# Nanobody substitutions against arginyl-tRNA synthetase

The target is arginyl-tRNA synthetase from Halanaerobacter jeridensis.

Target sequence: MFLTQGQARWVFHTKAITKLESDFIVQAQDLEEVFIINQAEEFATELYKLALKYENLKLKKYAKELQQDLDVFNVEGAKSKVSQFEEIINGLKEK

Starting nanobody, numbered sequentially: DVQLVESGGGLVQPGGSLRLSCAASGRISFIHGSGWFRQAPGKEREFVVAIWSSGRIKDAVSLEGRFTISRDNAKNTVYLQINSLRPEDTAVYYCASIIALPTSGGYLGPNLLYWGQGTLVTVSS

Backbone model:
Amino acid sequence: MFLTQGQARWVFHTKAITKLESDFIVQAQDLEEVFIINQAEEFATELYKLALKYENLKLKKYAKELQQDLDVFNVEGAKSKVSQFEEIINGLKEK
Amino acid sequence: DVQLVESGGGLVQPGGSLRLSCAASGRISFIHGSGWFRQAPGKEREFVVAIWSSGRIKDAVSLEGRFTISRDNAKNTVYLQINSLRPEDTAVYYCASIIALPTSGGYLGPNLLYWGQGTLVTVSS
Repeated sequence: MFLTQGQARWVFHTKAITKLESDFIVQAQDLEEVFIINQAEEFATELYKLALKYENLKLKKYAKELQQDLDVFNVEGAKSKVSQFEEIINGLKEK
Repeated sequence: DVQLVESGGGLVQPGGSLRLSCAASGRISFIHGSGWFRQAPGKEREFVVAIWSSGRIKDAVSLEGRFTISRDNAKNTVYLQINSLRPEDTAVYYCASIIALPTSGGYLGPNLLYWGQGTLVTVSS
């Protein structure tokens, strides 16, 4: 059975959503409990890599903006973005 | 507990220079990065410059390189050299550091952000 180009991209997106919900959402929840800077940096960097791998522009922008906040010690901005992570994932799952 | 204490603020004429210091005290295992911020009256606090443990420096492009950060690791102290001072540089200057404290088990604690209480710089003609 062959997957078409669109079906391959859909399967690829499903794998990304699964990883976001299994690994990254736990990391975001941990950061909301205690905002550890180097864990937030790693979260943003790994999320950016995932966004590049799956060519997701919304996730890429989110991860880059989080990196930019951390780069200038804007912890309040970074915390705000982390608290929005579940909303970001839900937006990726639309339709 | 960790304290960051700024010093060196004061009144200066336009075109002058100031050197601010920020000394970190307490039980510290590692300083990941240190930075300077400022808040002018009626404005939000803004980023000025930071230095990371690697030696990498990030500065605010709009400040045209007039602000130079340096550091003395033996004293856990970071400095801000401010040159060619202008009236718009009038602000309270805050230092901030990302610091890991030791745990009772000998492990490195989490990297958290700490702030000083600020030092006032006034530039007047």

Every structure and every gain, loss or tie described here is computed rather than measured.

## I98L+L108P+N111D

What does I98L+L108P+N111D do in the binder's CDR3 loop? Predicted binding is essentially unchanged. Leucine at 98 meets target I37 and F73 as isoleucine does, and neither residue at 108 makes a lasting contact. D111 still touches target I37 but loses asparagine's backbone hydrogen bond to it, along with the contact to target N38. The starting nanobody remains the parent sequence.

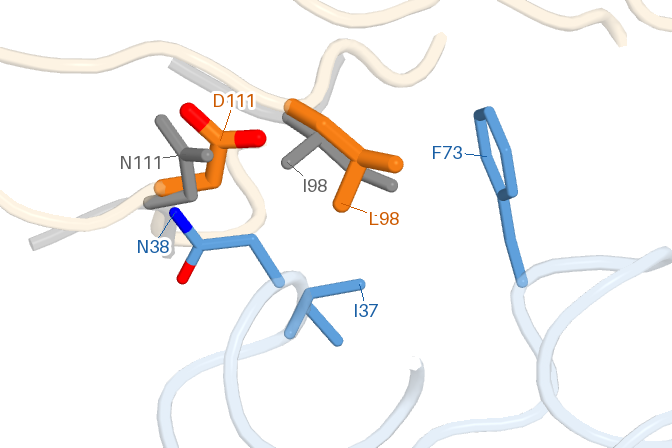
N111D and I98L with target I37, N38 and F73, showing old side chains in gray, new ones in orange and target residues in blue. In every panel, a dashed line is a polar contact in that particular model; the text goes by what most predictions agree on, which may be fewer bonds.

## G33L

How does G33L, in CDR1, fare? It is predicted to diminish binding. The glycine only grazes target F73, and with leucine the binder cannot be placed reliably, perhaps because a large side chain has no room here.

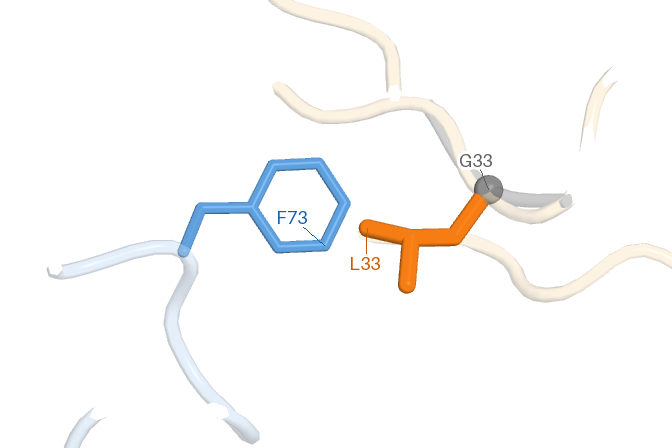
G33L overlaid on the parent's pose, with target F73.

## A50V+Y107G+N111S

What follows from A50V+Y107G+N111S? This candidate is predicted to boost binding and becomes the parent sequence. Binder position 50, in CDR2, rests against target F73 before and after, while 107, in CDR3, has no stable contact either way.

The visible change is at binder 111. Asparagine pairs its backbone with that of target I37, whereas serine pairs with target F35, also hydrogen bonds to the I37 backbone and lies against that residue. A small polar side chain may suit this stretch of target backbone, though this candidate alone cannot separate the three substitutions.

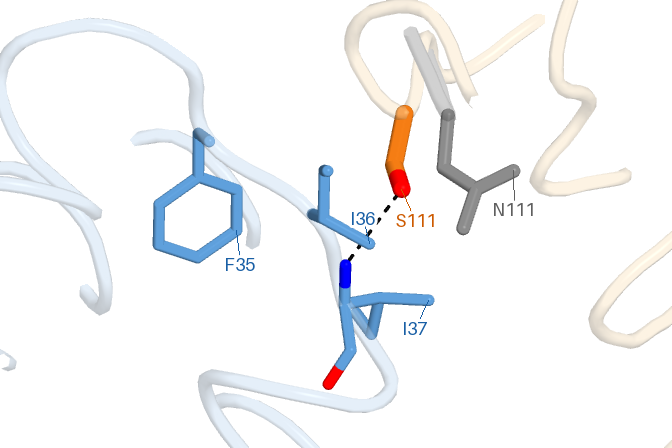
N111S with target F35, I36 and I37, the old binder overlaid on the new pose.

## G33L

What does G33L do in the new parent sequence? It is predicted to diminish binding sharply. Glycine's faint contact with target F73 again gives way to an uncertain complex, consistent with crowding.

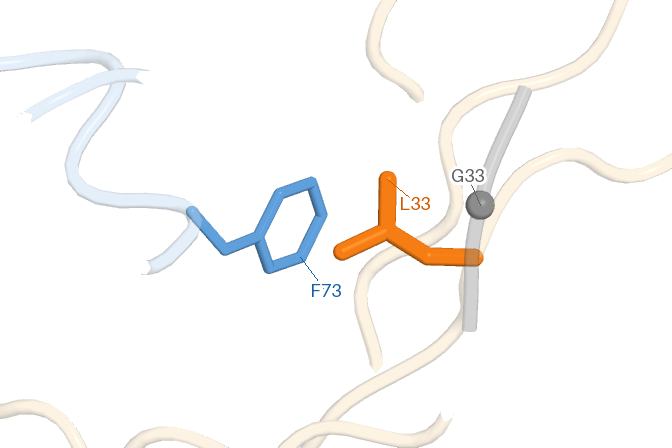
G33L with target F73.

## H32Y+P110Y+S111A

How does the binder respond to H32Y+P110Y+S111A? Predicted binding diminishes. In the parent, H32 of CDR1 touches target I37 and hydrogen bonds to target N38, while P110 of CDR3 sits against target V34. The tyrosines add bulk at both sites, and alanine removes the hydroxyl of S111. Any of these could matter, and no dependable structure emerges to distinguish them.

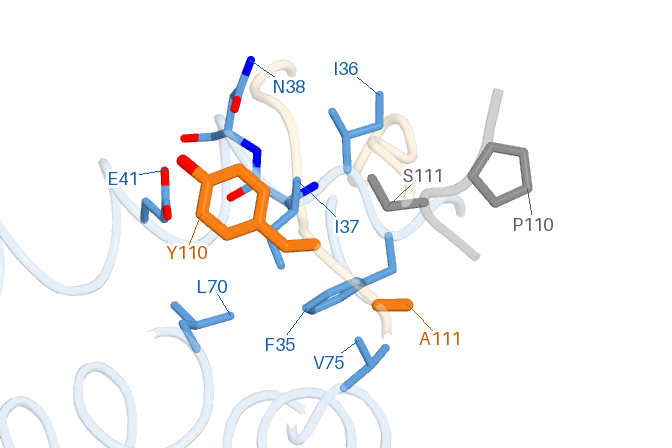
P110Y and S111A overlaid on the parent's pose, with target residues including F35, I37 and N38.

## K58L+P110Y+S111Y

What about K58L+P110Y+S111Y? The combination is predicted to diminish binding greatly, and its bound position is unclear. Leucine removes a CDR2 positive charge that just reaches target D71. The tyrosines replace compact residues beside target V34, F35 and I37, where two large rings may obstruct the close approach of the backbones.

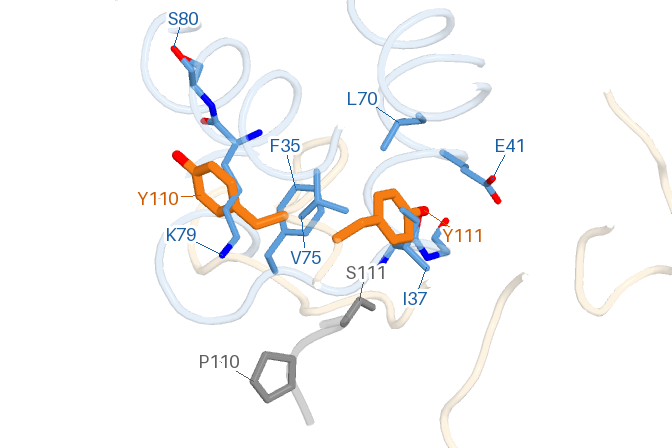
S111Y and P110Y overlaid on the parent's pose, with target residues including F35, I37 and V75.

## S97N+S111D+L113M

Where does S97N+S111D+L113M, all in CDR3, lead? It is predicted to diminish binding steeply. In the parent, S97 brushes target F73 and L113 leans on it. The candidate changes both neighbors of that ring and puts a negative charge at binder 111, which may be costly to bury against the target backbone. Its own contacts cannot be established.

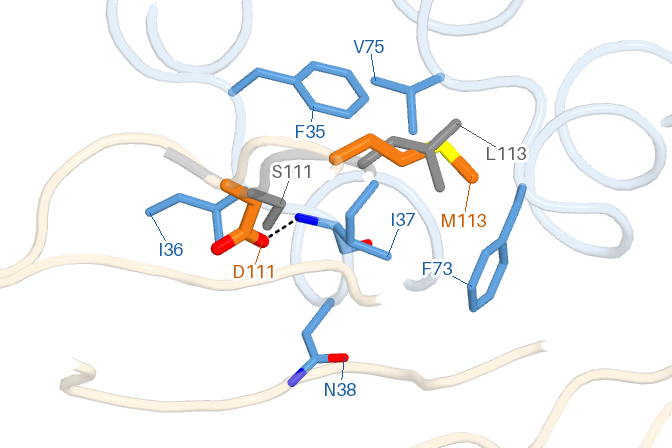
S111D and L113M with target F35, I36, I37, N38, F73 and V75.

## V50A

What happens when V50A restores the original alanine? This is predicted to boost binding strongly, and the candidate becomes the parent sequence, carrying Y107G+N111S forward. Both valine and alanine touch target F73, so the contacts do not explain the gain. The smaller side chain may let the ring settle more comfortably. The earlier improvement evidently comes despite A50V: a favorable group of substitutions can hide an unfavorable member.

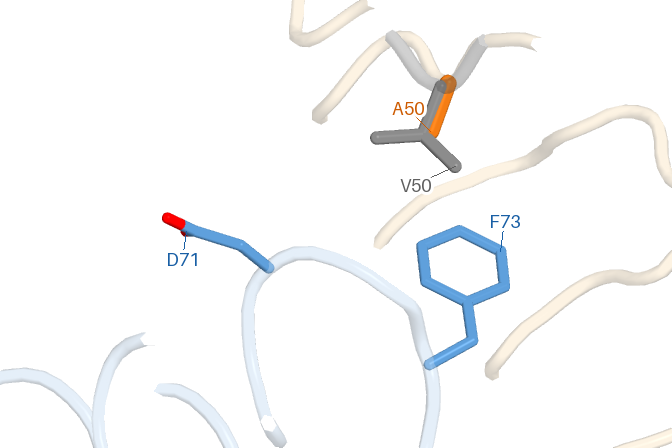
V50A with target D71 and F73.

## G33L

With alanine back at binder 50, what is the effect of G33L? Predicted binding diminishes markedly. Glycine still skims target F73, and leucine still yields no trustworthy placement. A loss in three parent sequences suggests that even a residue with hardly any contact can matter, probably through its small size or backbone flexibility.

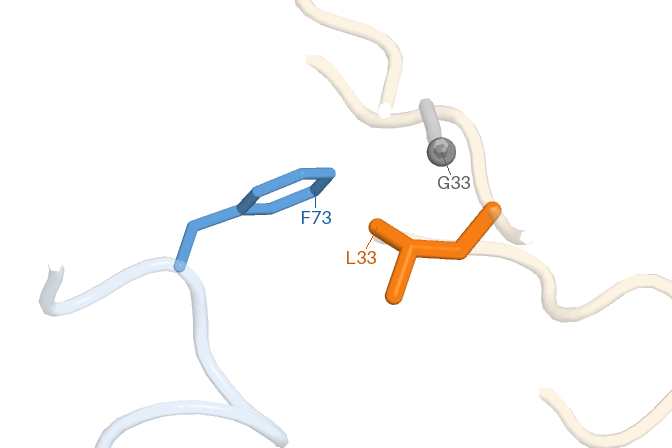
G33L with target F73.

## A96V+I98P+S111T

How does A96V+I98P+S111T compare with the parent sequence? It is predicted to diminish binding severely, leaving the complex unresolved. In the parent's CDR3, A96 touches target F73 and I98 spans the hydrophobic target residues I37, F73 and V75. Valine may crowd the ring, while proline restricts the backbone and offers less reach. Threonine keeps a hydroxyl at binder 111 but adds a methyl group, whose separate effect is unknown.

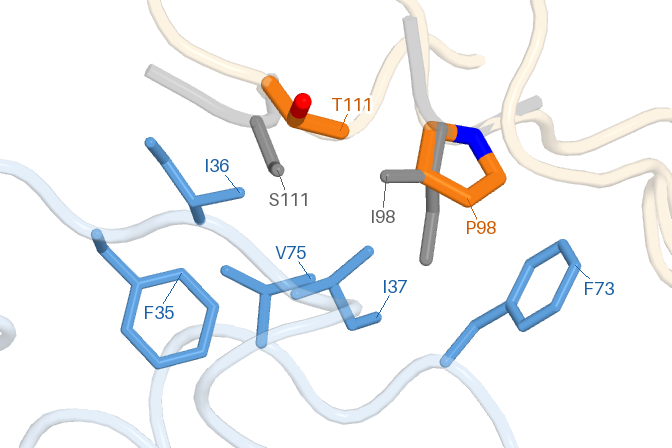
S111T and I98P overlaid on the parent's pose, with target F35, I36, I37, F73 and V75.

## S34I+G106S+S111D

What comes of S34I+G106S+S111D? Predicted binding is greatly diminished, with no reliable bound structure. In the parent, S34 of CDR1 scarcely reaches target F73, and G106 of CDR3 has no persistent contact. Losing S111 beside target F35 and I37 is a plausible but unproven cause. The first candidate's tie does not contradict this, since aspartate there replaces asparagine.

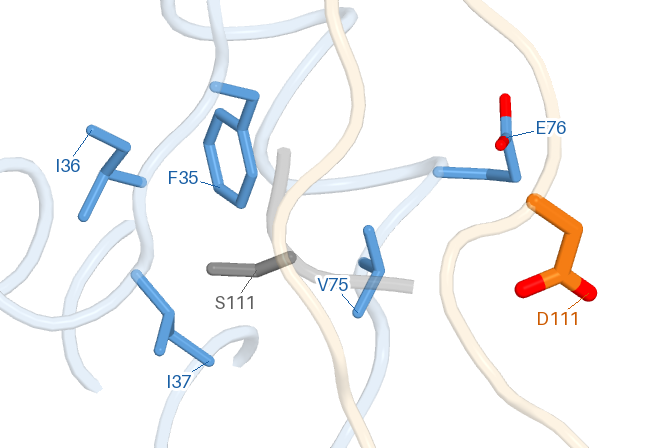
S111D overlaid on the parent's pose, with target F35, I36, I37, V75 and E76.

## K58L+A100P+S111N

How does K58L+A100P+S111N perform? It is predicted to diminish binding substantially, and the new contacts are uncertain. It replaces both K58, which now lies against acidic target D71, and the serine bonded to target F35 and I37. Binder A100 has no regular target partner, although proline there could reshape CDR3.

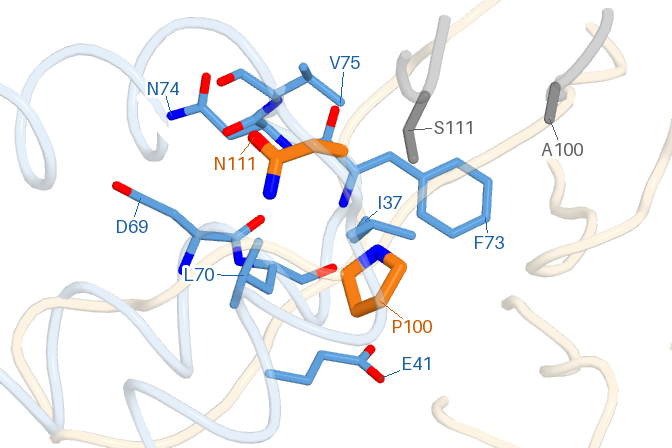
S111N and A100P overlaid on the parent's pose, with target residues including I37, L70 and F73.

## G35Y+W52F+L108T

What does G35Y+W52F+L108T, one substitution in each CDR, produce? Predicted binding diminishes sharply, and no convincing arrangement appears. The parent's W52 covers target I37, L70, D71 and F73, a spread that phenylalanine may be too small to match. Binder G35 and L108 only lightly touch target F73 and I36, respectively, but a tyrosine in place of that glycine could also crowd the site.

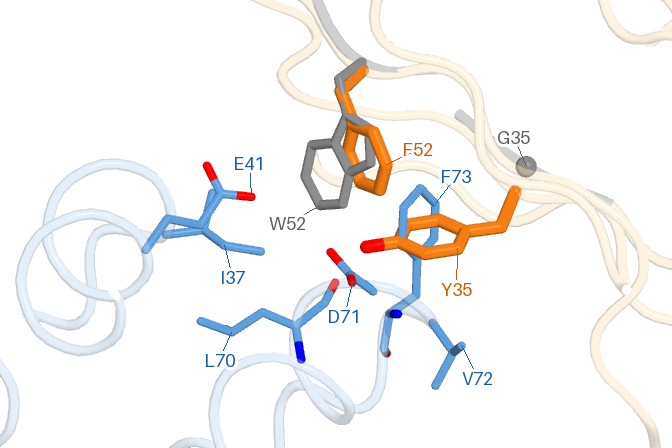
W52F and G35Y overlaid on the parent's pose, with target I37, E41, L70, D71, V72 and F73.

## S111F

What does S111F do alone? It is predicted to diminish binding by a wide margin. Phenylalanine pairs its backbone with target I37 instead of F35 and contacts target N38. The effects spread: binder H32 and W52 lose target I37, and binder R56 loses its salt bridge to target E41. H32 gains contact and a hydrogen bond with target E41, apparently too little to compensate. The bulky ring seems to shift how the binder sits.

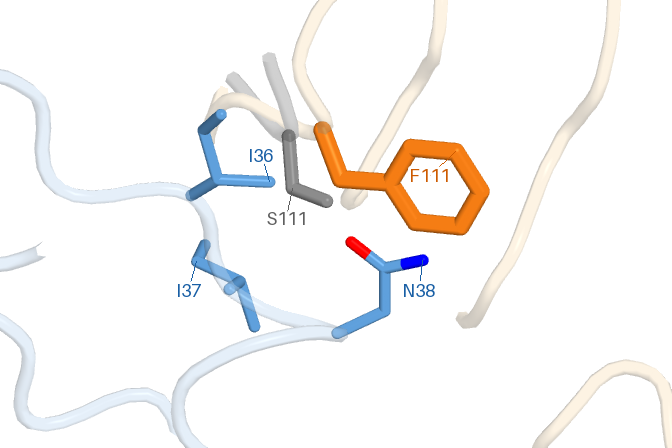
S111F with target I36, I37 and N38, the old binder overlaid on the new pose.

## R56M+A96G+P110G

What is the result of R56M+A96G+P110G? These substitutions are predicted to diminish binding heavily. In the parent's CDR2, R56 forms salt bridges with target E41 and D71, which neutral methionine cannot make. The glycines remove side chains that meet target F73 and V34 and may loosen CDR3. Without a credible complex, each one's share stays open.

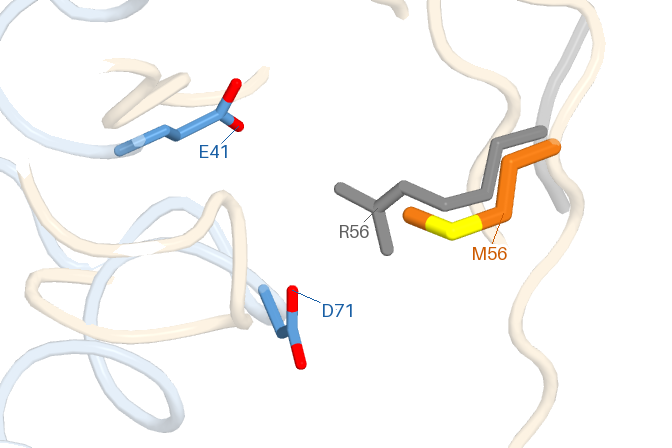
R56M overlaid on the parent's pose, with target E41 and D71.

## S111N

What happens when S111N restores the starting residue? The reversal is predicted to diminish binding strongly. Asparagine still touches target I37, but the hydrogen bonds to the backbone of target F35 and I37 disappear. Binder H32 loses target I37, and binder W52 loses target I37 and L70. This single substitution isolates the value of serine, which appears to help seat the other loops as well as its own.

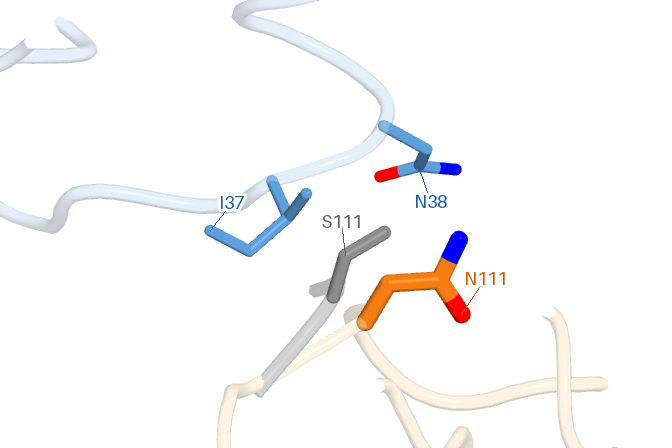
S111N with target I37 and N38, the old binder overlaid on the new pose.

## What the predictions favor

The best design overall is Y107G+N111S: DVQLVESGGGLVQPGGSLRLSCAASGRISFIHGSGWFRQAPGKEREFVVAIWSSGRIKDAVSLEGRFTISRDNAKNTVYLQINSLRPEDTAVYYCASIIALPTSGGGLGPSLLYWGQGTLVTVSS

Together these substitutions are predicted to boost binding greatly over the start, with moderate confidence in the modelled interface. Y107G is never tested alone, so its contribution is unknown.

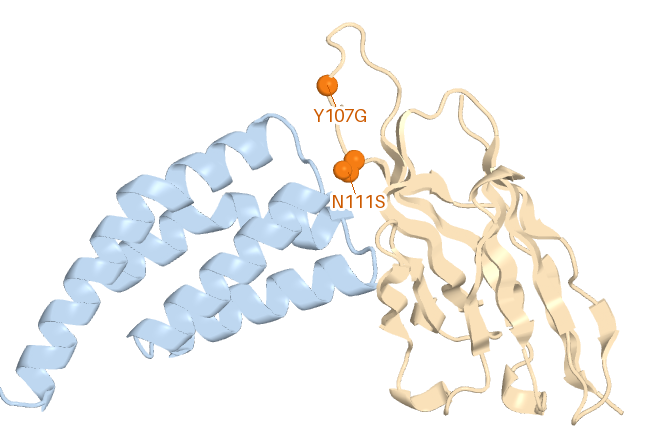
The final complex, with the target in pale blue, the binder in pale orange and the Y107G+N111S changes as orange spheres.

The predictions favor a hydrophobic cradle for target F73, built from binder F37, A50, W52, A96, I98 and L113, with binder framework residue F47 against target V72. Binder H32, W52 and I98 also cover target I37, and the positive charge of binder R56 meets target E41 and D71. These roles rest mostly on modelled contacts and combined substitutions, and leucine appears tolerable at binder 98 in the starting context.

The clearest preferences are for small binder residues: serine at 111 to hydrogen bond with the target backbone at F35 and I37, alanine at 50, and glycine at 33. The predictions argue against asparagine or phenylalanine at 111, valine at 50 and leucine at 33. More tentatively, they disfavor added bulk around target F73, proline at binder 98, and replacing binder W52, R56, K58 or P110.